Tuning a nanobody against adenosylcobinamide amidohydrolase

How does a binder grip a surface where exposed strands, aromatic rings and charged side chains lie side by side? Covering the rings sheds water favorably, but any polar group buried along with them needs a new partner. This is the problem posed by a site on adenosylcobinamide amidohydrolase from Spongiibacter, approached here with a 122-residue nanobody. Every structure and binding verdict below comes from computation, not measurement.

Target sequence: MNDQDWHWTPADQHFALHWQGTRRCLSSAALNGGVCEANRLLNLKVSGADSQQPPEQTLQQYADSQGWTATTVGMMTAASMDSLRWAETTIEGERLAIYLTSGLSNARCAGDPADWQNPVTLPPGTINIVCISNMQLSVASMTEIITLLTEAKAHVLHKANIRSPVSGELATGTGTDSIAVIGGSGKPQRWFGKHTLAGQRCAELLIQCLTDSIV

Starting nanobody: QVQLVESGGGLVQAGGSLRLSCAASGRTVSDYNMGWFRQAPGKERDIVAAIYFSDGSTYYADSVKGRFTISRDNAKNTVYLQMNSLKPEDTAVYYCNAFGESGRVSRYKSSWGQGTQVTVSS

Backbone model:
Amino acid sequence: MNDQDWHWTPADQHFALHWQGTRRCLSSAALNGGVCEANRLLNLKVSGADSQQPPEQTLQQYADSQGWTATTVGMMTAASMDSLRWAETTIEGERLAIYLTSGLSNARCAGDPADWQNPVTLPPGTINIVCISNMQLSVASMTEIITLLTEAKAHVLHKANIRSPVSGELATGTGTDSIAVIGGSGKPQRWFGKHTLAGQRCAELLIQCLTDSIV
Amino acid sequence: QVQLVESGGGLVQAGGSLRLSCAASGRTVSDYNMGWFRQAPGKERDIVAAIYFSDGSTYYADSVKGRFTISRDNAKNTVYLQMNSLKPEDTAVYYCNAFGESGRVSRYKSSWGQGTQVTVSS
């Protein structure tokens, strides 16, 4: 068994990715977002009733309740874990996987008029995407993956004719989407452009998972 | 569709051992990520251990690592949880479930059986 690999685990209200030691992460996650050396990733479903404390406190309290004492990158969603999809591939001998949860009731086109100023409640729905690989990824590589997967997400929503309820435009995501990218210590991979095999395979996984979850 | 039945629970003194069984029918357990989960009174259901279909690797929650062992017997189509050095904190209903299957895109959707009660007295 390779203890340097990762494992994912389900739960009623979350999924988590576990690995030995630390991995470099780049994310828009609410807990430990940005560039972070972390030991675990959490994607937690919360009810709308939790809007009265900062999301990072909710996520940290949940991690504490699980006995997770090391650094957790925490993402938050209103989407059901029934929407969880995942797929993986191998690029030059290294694993790469996509995990996502999705809900579309909060669909938006980037550039839509803002409608969040003082909400009492928000409609449920978000698309949270996690990309994890054993490849060694620089921050530049992880940044390119985020742009690639954002394009792929928009592509899927456009093909499915998902519309923003705010503007009527074709949606490019939801108001509350998040992406996390987690690298490893294996073979370095710098380039994830749409013209490269790594970029093609990575985008294909997202397209497959998101398409399956919304249709 | 895989059908799963848990057995092997009971009352045991602290420091004792139990072996739980998860008998499967309809599909082969080696095609699935298989997990043991537990729910203590007033708590959420949490994963305890897992065995992954792709390479047979295992995962253990920190609270049980070194004490519990998950295994599978493909000939009997059964997954086991060997629980050693049991503590009162291990008292819970234990469930077996599948949480992924071989294929290109995997979905998670679970349905839970009745489980098997494990009670550890001090």

Residues are numbered sequentially along each chain, not by an antibody convention. In the starting model, the nanobody's CDR2 loop and framework meet the target around His7 to Pro10, while CDR3 reaches from that strand to the target's Leu84, Arg85, Trp86 and Asp212. Each mutant is built from, and compared with, the parent sequence, meaning the best design so far.

1. The first mutant swaps Gly56 to Leu and Thr58 to Ser in CDR2. Gly56 has no lasting contact, and Thr58 only grazes the target's His7. Against the parent sequence, predicted binding is roughly a tie, and neither swap is kept. Leu56 now rests against the target's Asp5 and His7, while Ser58 grazes His7 as threonine does. An added contact need not bring an advantage.

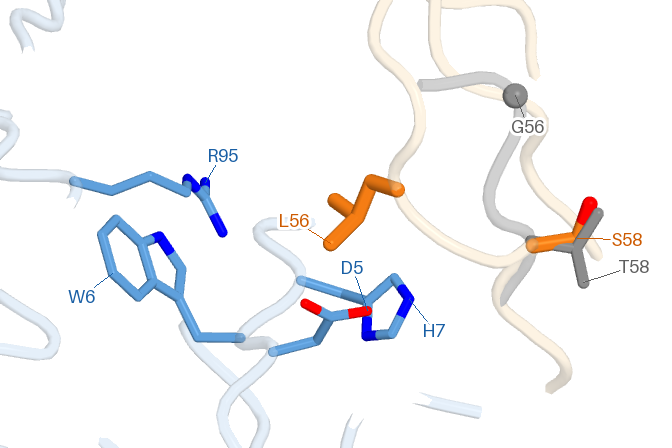
Gly56 to Leu and Thr58 to Ser near target Asp5, Trp6, His7 and Arg95, with the old binder overlaid on the new pose, old side chains gray, new ones orange and target residues blue. Each close-up shows one of several predicted models, with close polar atoms joined by dashes; the text goes by what most predictions agree on, which may be fewer bonds.

2. Next come Tyr59 to Gln in CDR2 and Val105 to Leu in CDR3. Tyr59 lies against the target's Thr9 and His18, and Val105 against its Arg85, Gln208, Cys209 and Asp212. The predicted verdict is a greatly impaired binder, so the parent sequence stands. The mutant cannot be placed reliably on the target. Losing the aromatic face, reshaping the aliphatic side chain, or both could be responsible.

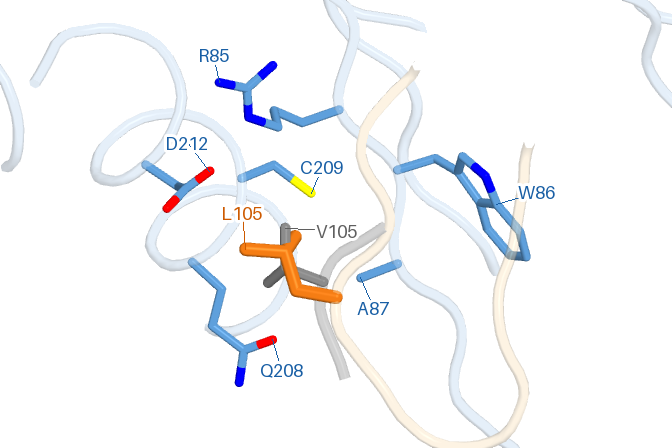
Val105 to Leu, with target Arg85, Trp86, Ala87, Gln208, Cys209 and Asp212.

3. This mutant combines Tyr59 to Ser with Ser106 to Phe. Tyr59 covers the target's Thr9 and His18, while Ser106 in CDR3 sits against target Trp86 and hydrogen-bonds to it, backbone to backbone. Computationally, the mutant binds less favorably than the parent sequence and is dropped. Phe106 keeps that bond and touches the target's Trp8 and Trp86, and the backbone of binder Phe99 gains a bond to Trp86. However, Ser59 has no steady partner, and binder Tyr52 and Ser57 lose their hydrogen bonds. A loosened CDR2 plausibly outweighs the gains in CDR3.

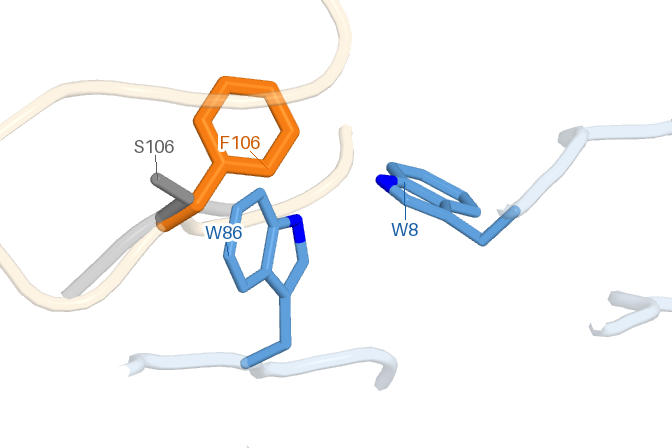
Ser106 to Phe, beside target Trp8 and Trp86.

4. Within CDR3, the swaps are Phe99 to Ser and Tyr108 to Asn. Phe99 contacts the target's Trp8 and Pro10; Tyr108 contacts its Pro10 and Leu84, sharing a backbone hydrogen bond with the latter. As for binding, this mutant is predicted to hold the target far more loosely than the parent sequence, which stays. No trustworthy pose emerges. Aromatic rings pack well against proline, and small polar replacements probably leave that surface uncovered, though the cost cannot be divided between the swaps.

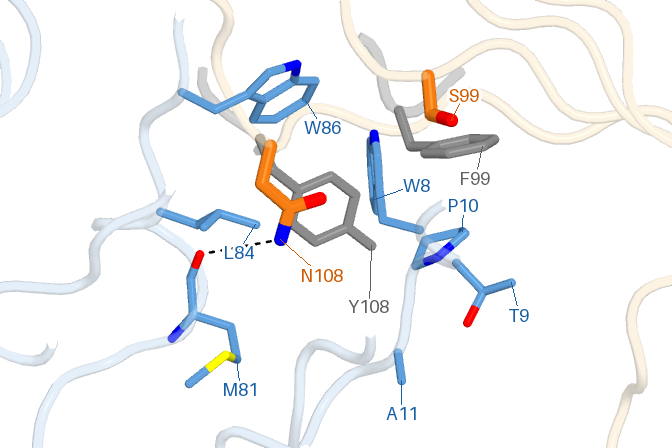
Phe99 to Ser and Tyr108 to Asn, with target residues including Trp8, Pro10 and Leu84.

5. Ser57 to Leu is paired with Ser106 to Ala. Ser57 in CDR2 hydrogen-bonds to the target's His7, and Ser106 pairs with the backbone of target Trp86. Carrying these swaps, the binder is impaired in predicted binding relative to the parent sequence and is set aside. Its placement is uncertain. Alanine can still make backbone bonds, whereas leucine cannot replace a hydroxyl, so position 57 is the likelier cause on chemical grounds.

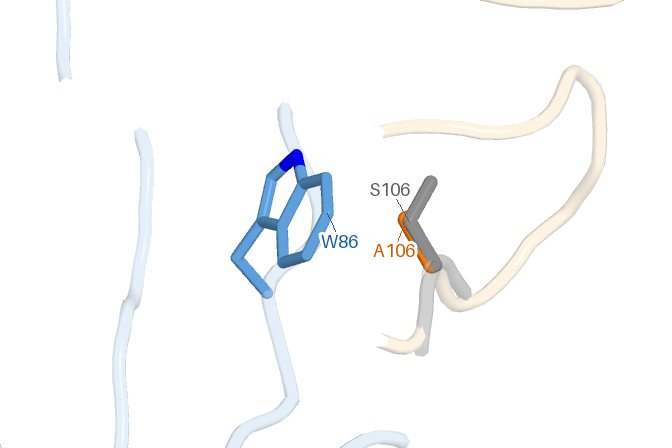
Ser106 to Ala, next to target Trp86.

6. Ser57 to Leu now comes with Lys109 to Asn in CDR3. Ser57 bonds to the target's His7, while Lys109 only brushes its Asp82. Mutant versus parent sequence: the computed advantage goes to the parent, which is retained. Leu57 touches His7 without the hydrogen bond, and binder Ser110 gains a bond to target Asp82. Both mutants containing Leu57 fall behind, suggesting that this histidine prefers a hydrogen-bonding partner to a greasy one.

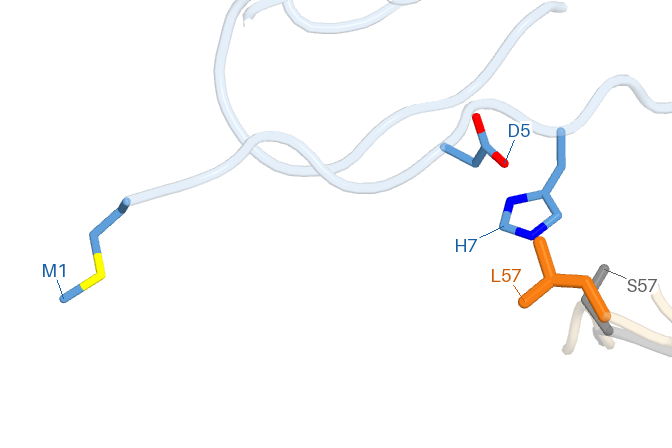
Ser57 to Leu, with target Met1, Asp5 and His7.

7. Here CDR2 receives Tyr52 to Val and Ser57 to Val. Tyr52 leans on the target's His7 and hydrogen-bonds to the backbone of its Trp8, while Ser57 bonds to the same histidine. The modelled verdict is a severely impaired binder, and the parent sequence remains. There is no dependable pose to inspect. Valine has neither tyrosine's reach nor a hydroxyl, so the polar attachments to this strand are probably lost.

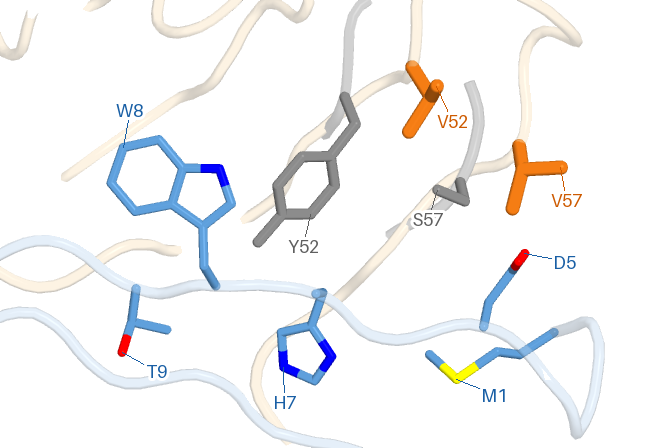
Tyr52 to Val and Ser57 to Val, with target Met1, Asp5, His7, Trp8 and Thr9.

8. The swaps are Gly56 to Tyr and Tyr59 to His. Gly56 has no regular partner, and Tyr59 rests on the target's Thr9 and His18. In the computation, this mutant binds far less favorably than the parent sequence and is discarded. Its contacts cannot be assigned with confidence. Gln, Ser and His at position 59 all appear in losing mutants, consistent with a need for tyrosine's larger ring, although each comes with a second swap.

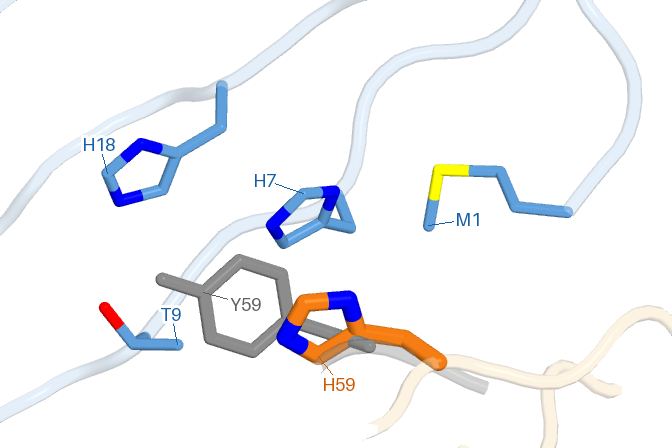
Tyr59 to His, with target Met1, His7, Thr9 and His18.

9. CDR3 receives Gly103 to Ser and Val105 to Ile. Gly103 makes no lasting contact, while Val105 touches the target's Arg85, Gln208, Cys209 and Asp212. With these swaps, the binder is predicted to hold the target more tightly, and it becomes the parent sequence. Ser103 finds no steady partner, and Ile105 retains only Arg85 and Gln208, so the contacts do not explain the gain. Serine may restrict the loop, or isoleucine, which keeps valine's beta branch as leucine does not, may suit its shape.

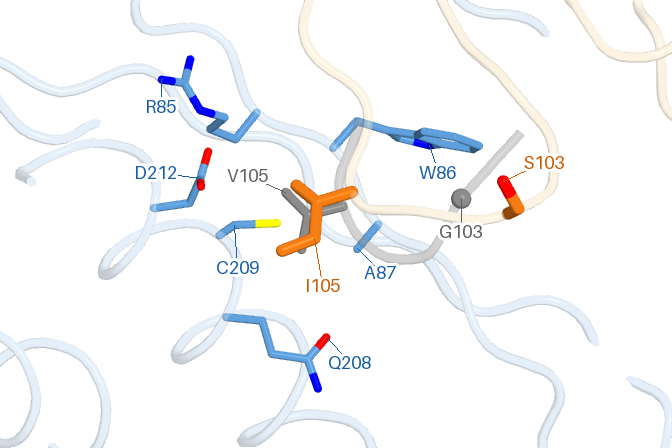
Gly103 to Ser and Val105 to Ile, with target residues including Arg85, Gln208, Cys209 and Asp212.

10. Tyr52 to His is combined with Phe99 to Tyr. Tyr52 engages the target's His7 and the backbone of its Trp8, and Phe99 covers target Trp8 and Pro10. Carrying both, the binder is greatly impaired in predicted binding relative to the parent sequence, and neither is kept. No reliable pose is found. Histidine may be too short to reach the target backbone, or the added hydroxyl at position 99 may fit poorly in a nonpolar contact.

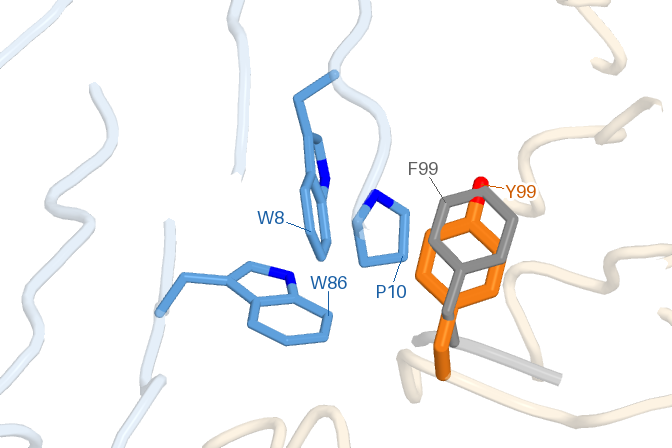
Phe99 to Tyr, with target Trp8, Pro10 and Trp86.

11. In CDR1, the swaps are Tyr32 to Leu and Asn33 to Asp. Tyr32 has no persistent contact, and Asn33 just grazes the target's Trp8. Against the parent sequence, the predicted advantage goes to the mutant, so both swaps are carried forward. Locally little changes: Leu32 has no steady partner and Asp33 still grazes Trp8. Elsewhere, binder Ile105 picks up target Asp212, and binder Tyr108 regains the backbone bond to target Leu84 seen in the starting model. The benefit may be indirect, through the positioning of CDR3.

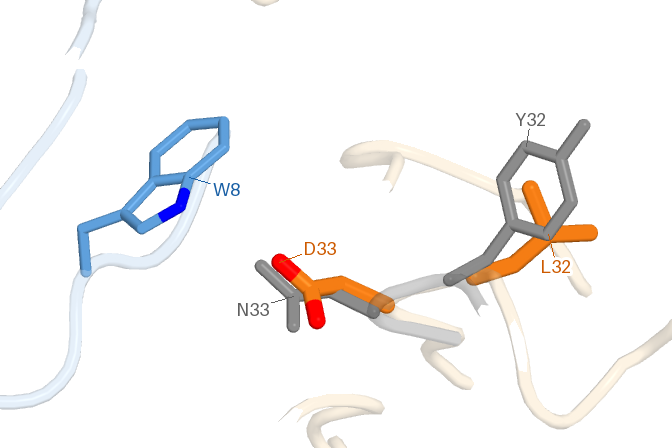
Tyr32 to Leu and Asn33 to Asp, with target Trp8.

12. This mutant has Asp55 to Gly in CDR2 and Arg104 to Gly in CDR3. Asp55 lightly touches the target's Asn2, and Arg104 skims its Ala87 and Gln208. The computed verdict is an impaired binder, leaving the parent sequence unchanged. Neither glycine keeps a steady contact. Framework Glu44 meets target Gln13, but binder Tyr108 loses its backbone bond to target Leu84. That loss may contribute, although neither swap can be singled out.

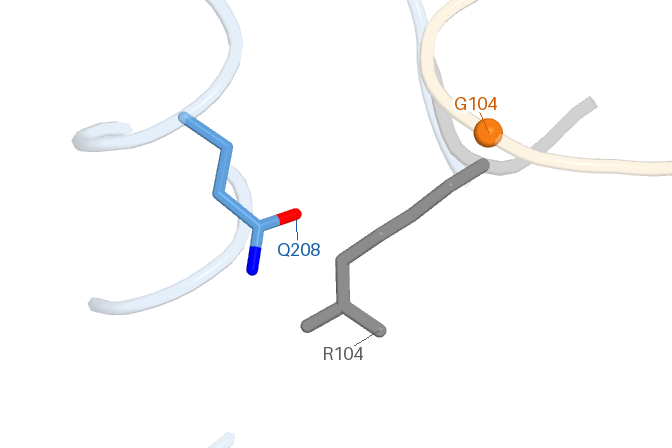
Arg104 to Gly, with target Gln208.

13. Tyr52 to Leu accompanies Phe99 to Tyr. In the parent sequence, Tyr52 contacts the target's His7 and Trp8 backbone, and Phe99 its Trp8 and Pro10. Computationally, the mutant binds far less favorably and is not retained. Its position on the target is unresolved. Val, His and Leu at position 52 all lack the phenolic hydroxyl, which may explain their shared fate. Tyr99 appears only alongside such a swap, so its own effect is unknown.

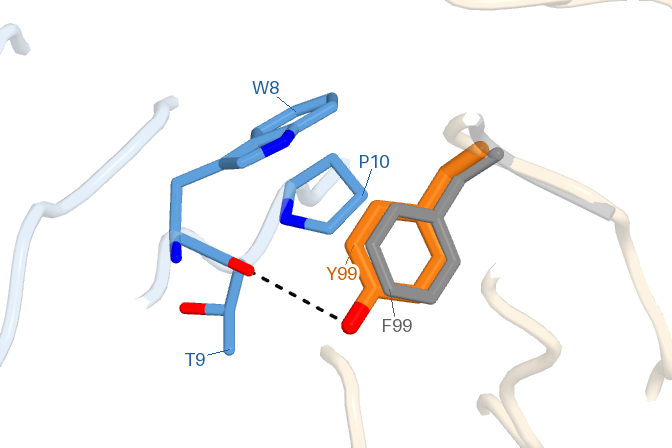
Phe99 to Tyr, with target Trp8, Thr9 and Pro10.

14. Ser57 to Asn is paired with Tyr108 to Phe. Ser57 bonds to target His7; Tyr108 lies against target Pro10, Met81 and Leu84, with a backbone bond to Leu84. This mutant is expected to bind more loosely than the parent sequence and is dropped. Asn57 touches His7 without bonding, and Phe108 keeps only Pro10. In the framework, Glu44 meets target Gln13 and Arg45 gains backbone hydrogen bonds to target Asp12. These apparently fail to compensate, suggesting that one or both original hydroxyls help seat the loops.

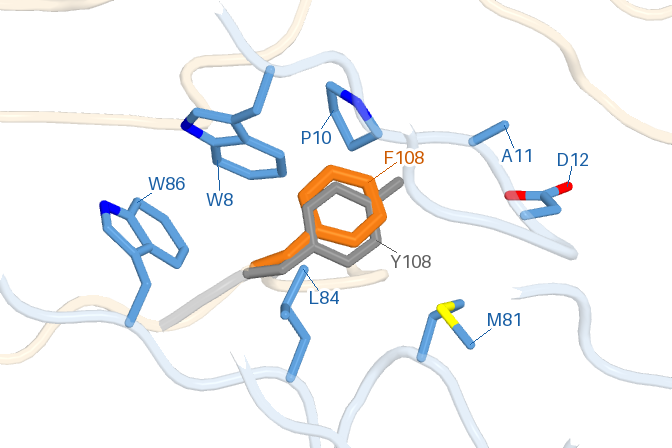
Tyr108 to Phe, with target residues including Pro10, Asp12, Met81 and Leu84.

15. CDR3 receives Glu101 to Gly and Arg104 to Gly. Glu101 has no stable contact, and Arg104 skims the target's Ala87 and Gln208. Carrying these swaps, the binder is improved in predicted binding over the parent sequence, and both are kept. Neither glycine engages the target steadily. Binder Ile105 lets go of target Arg85, Gln208 and Asp212, while framework Glu44 meets target Asp12 and the backbone of binder Arg45 hydrogen-bonds to it. A more flexible CDR3 may let the framework settle closer. Since Gly104 also occurs in mutant 12, the accompanying swap evidently matters.

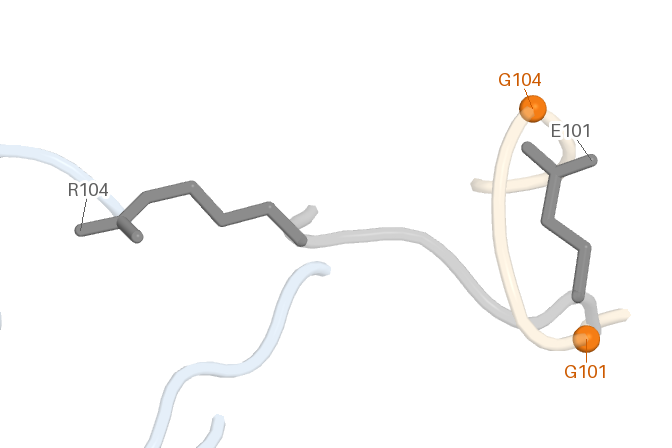
Glu101 to Gly and Arg104 to Gly, with the old binder overlaid on the new pose and no target residue near enough to draw.

Mutant 15 is the best design overall, with a confidently modelled interface and far better predicted binding than the start. It carries Tyr32 to Leu, Asn33 to Asp, Glu101 to Gly, Gly103 to Ser, Arg104 to Gly and Val105 to Ile.

Final nanobody: QVQLVESGGGLVQAGGSLRLSCAASGRTVSDLDMGWFRQAPGKERDIVAAIYFSDGSTYYADSVKGRFTISRDNAKNTVYLQMNSLKPEDTAVYYCNAFGGSSGISRYKSSWGQGTQVTVSS

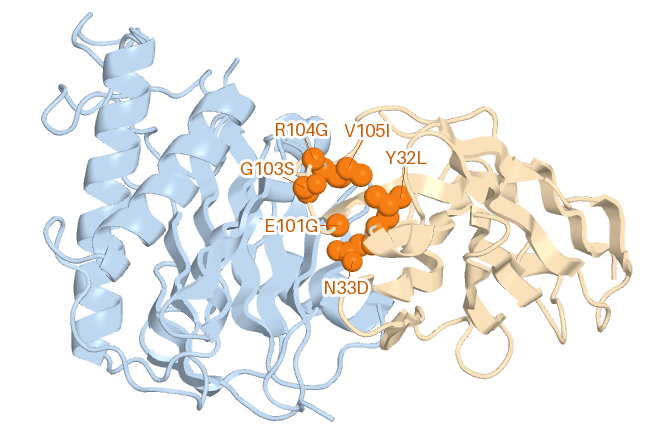
The final complex, with the target pale blue, the binder pale orange and side chains that differ from the start as orange spheres.

What does this target want from a binder? The predictions favor aromatic cover along its His7 to Pro10 strand: binder Tyr52 on His7 with a bond to the Trp8 backbone, Tyr59 on Thr9 and nearby His18, and Phe99 on Trp8 and Pro10. Framework Phe37 and Ile47 add nonpolar cover, and binder Ser57 offers His7 a small hydroxyl partner. Binder Tyr108 bridges target Pro10, Met81 and Leu84, while the backbones of binder residues 106 and 108 pair with target Trp86 and Leu84.

Around this core, the final model places positive side chains against the target's acids: binder Arg45 with Asp12, Lys109 with Asp12 and Asp82, and Arg107 with Asp212. Although paired swaps leave individual effects uncertain, the predictions disfavor replacing the contacting CDR aromatics, even conservatively, or trading the Ser57 hydrogen bond for bulk. They favor preserving that core and varying the peripheral positions of CDR1 and CDR3.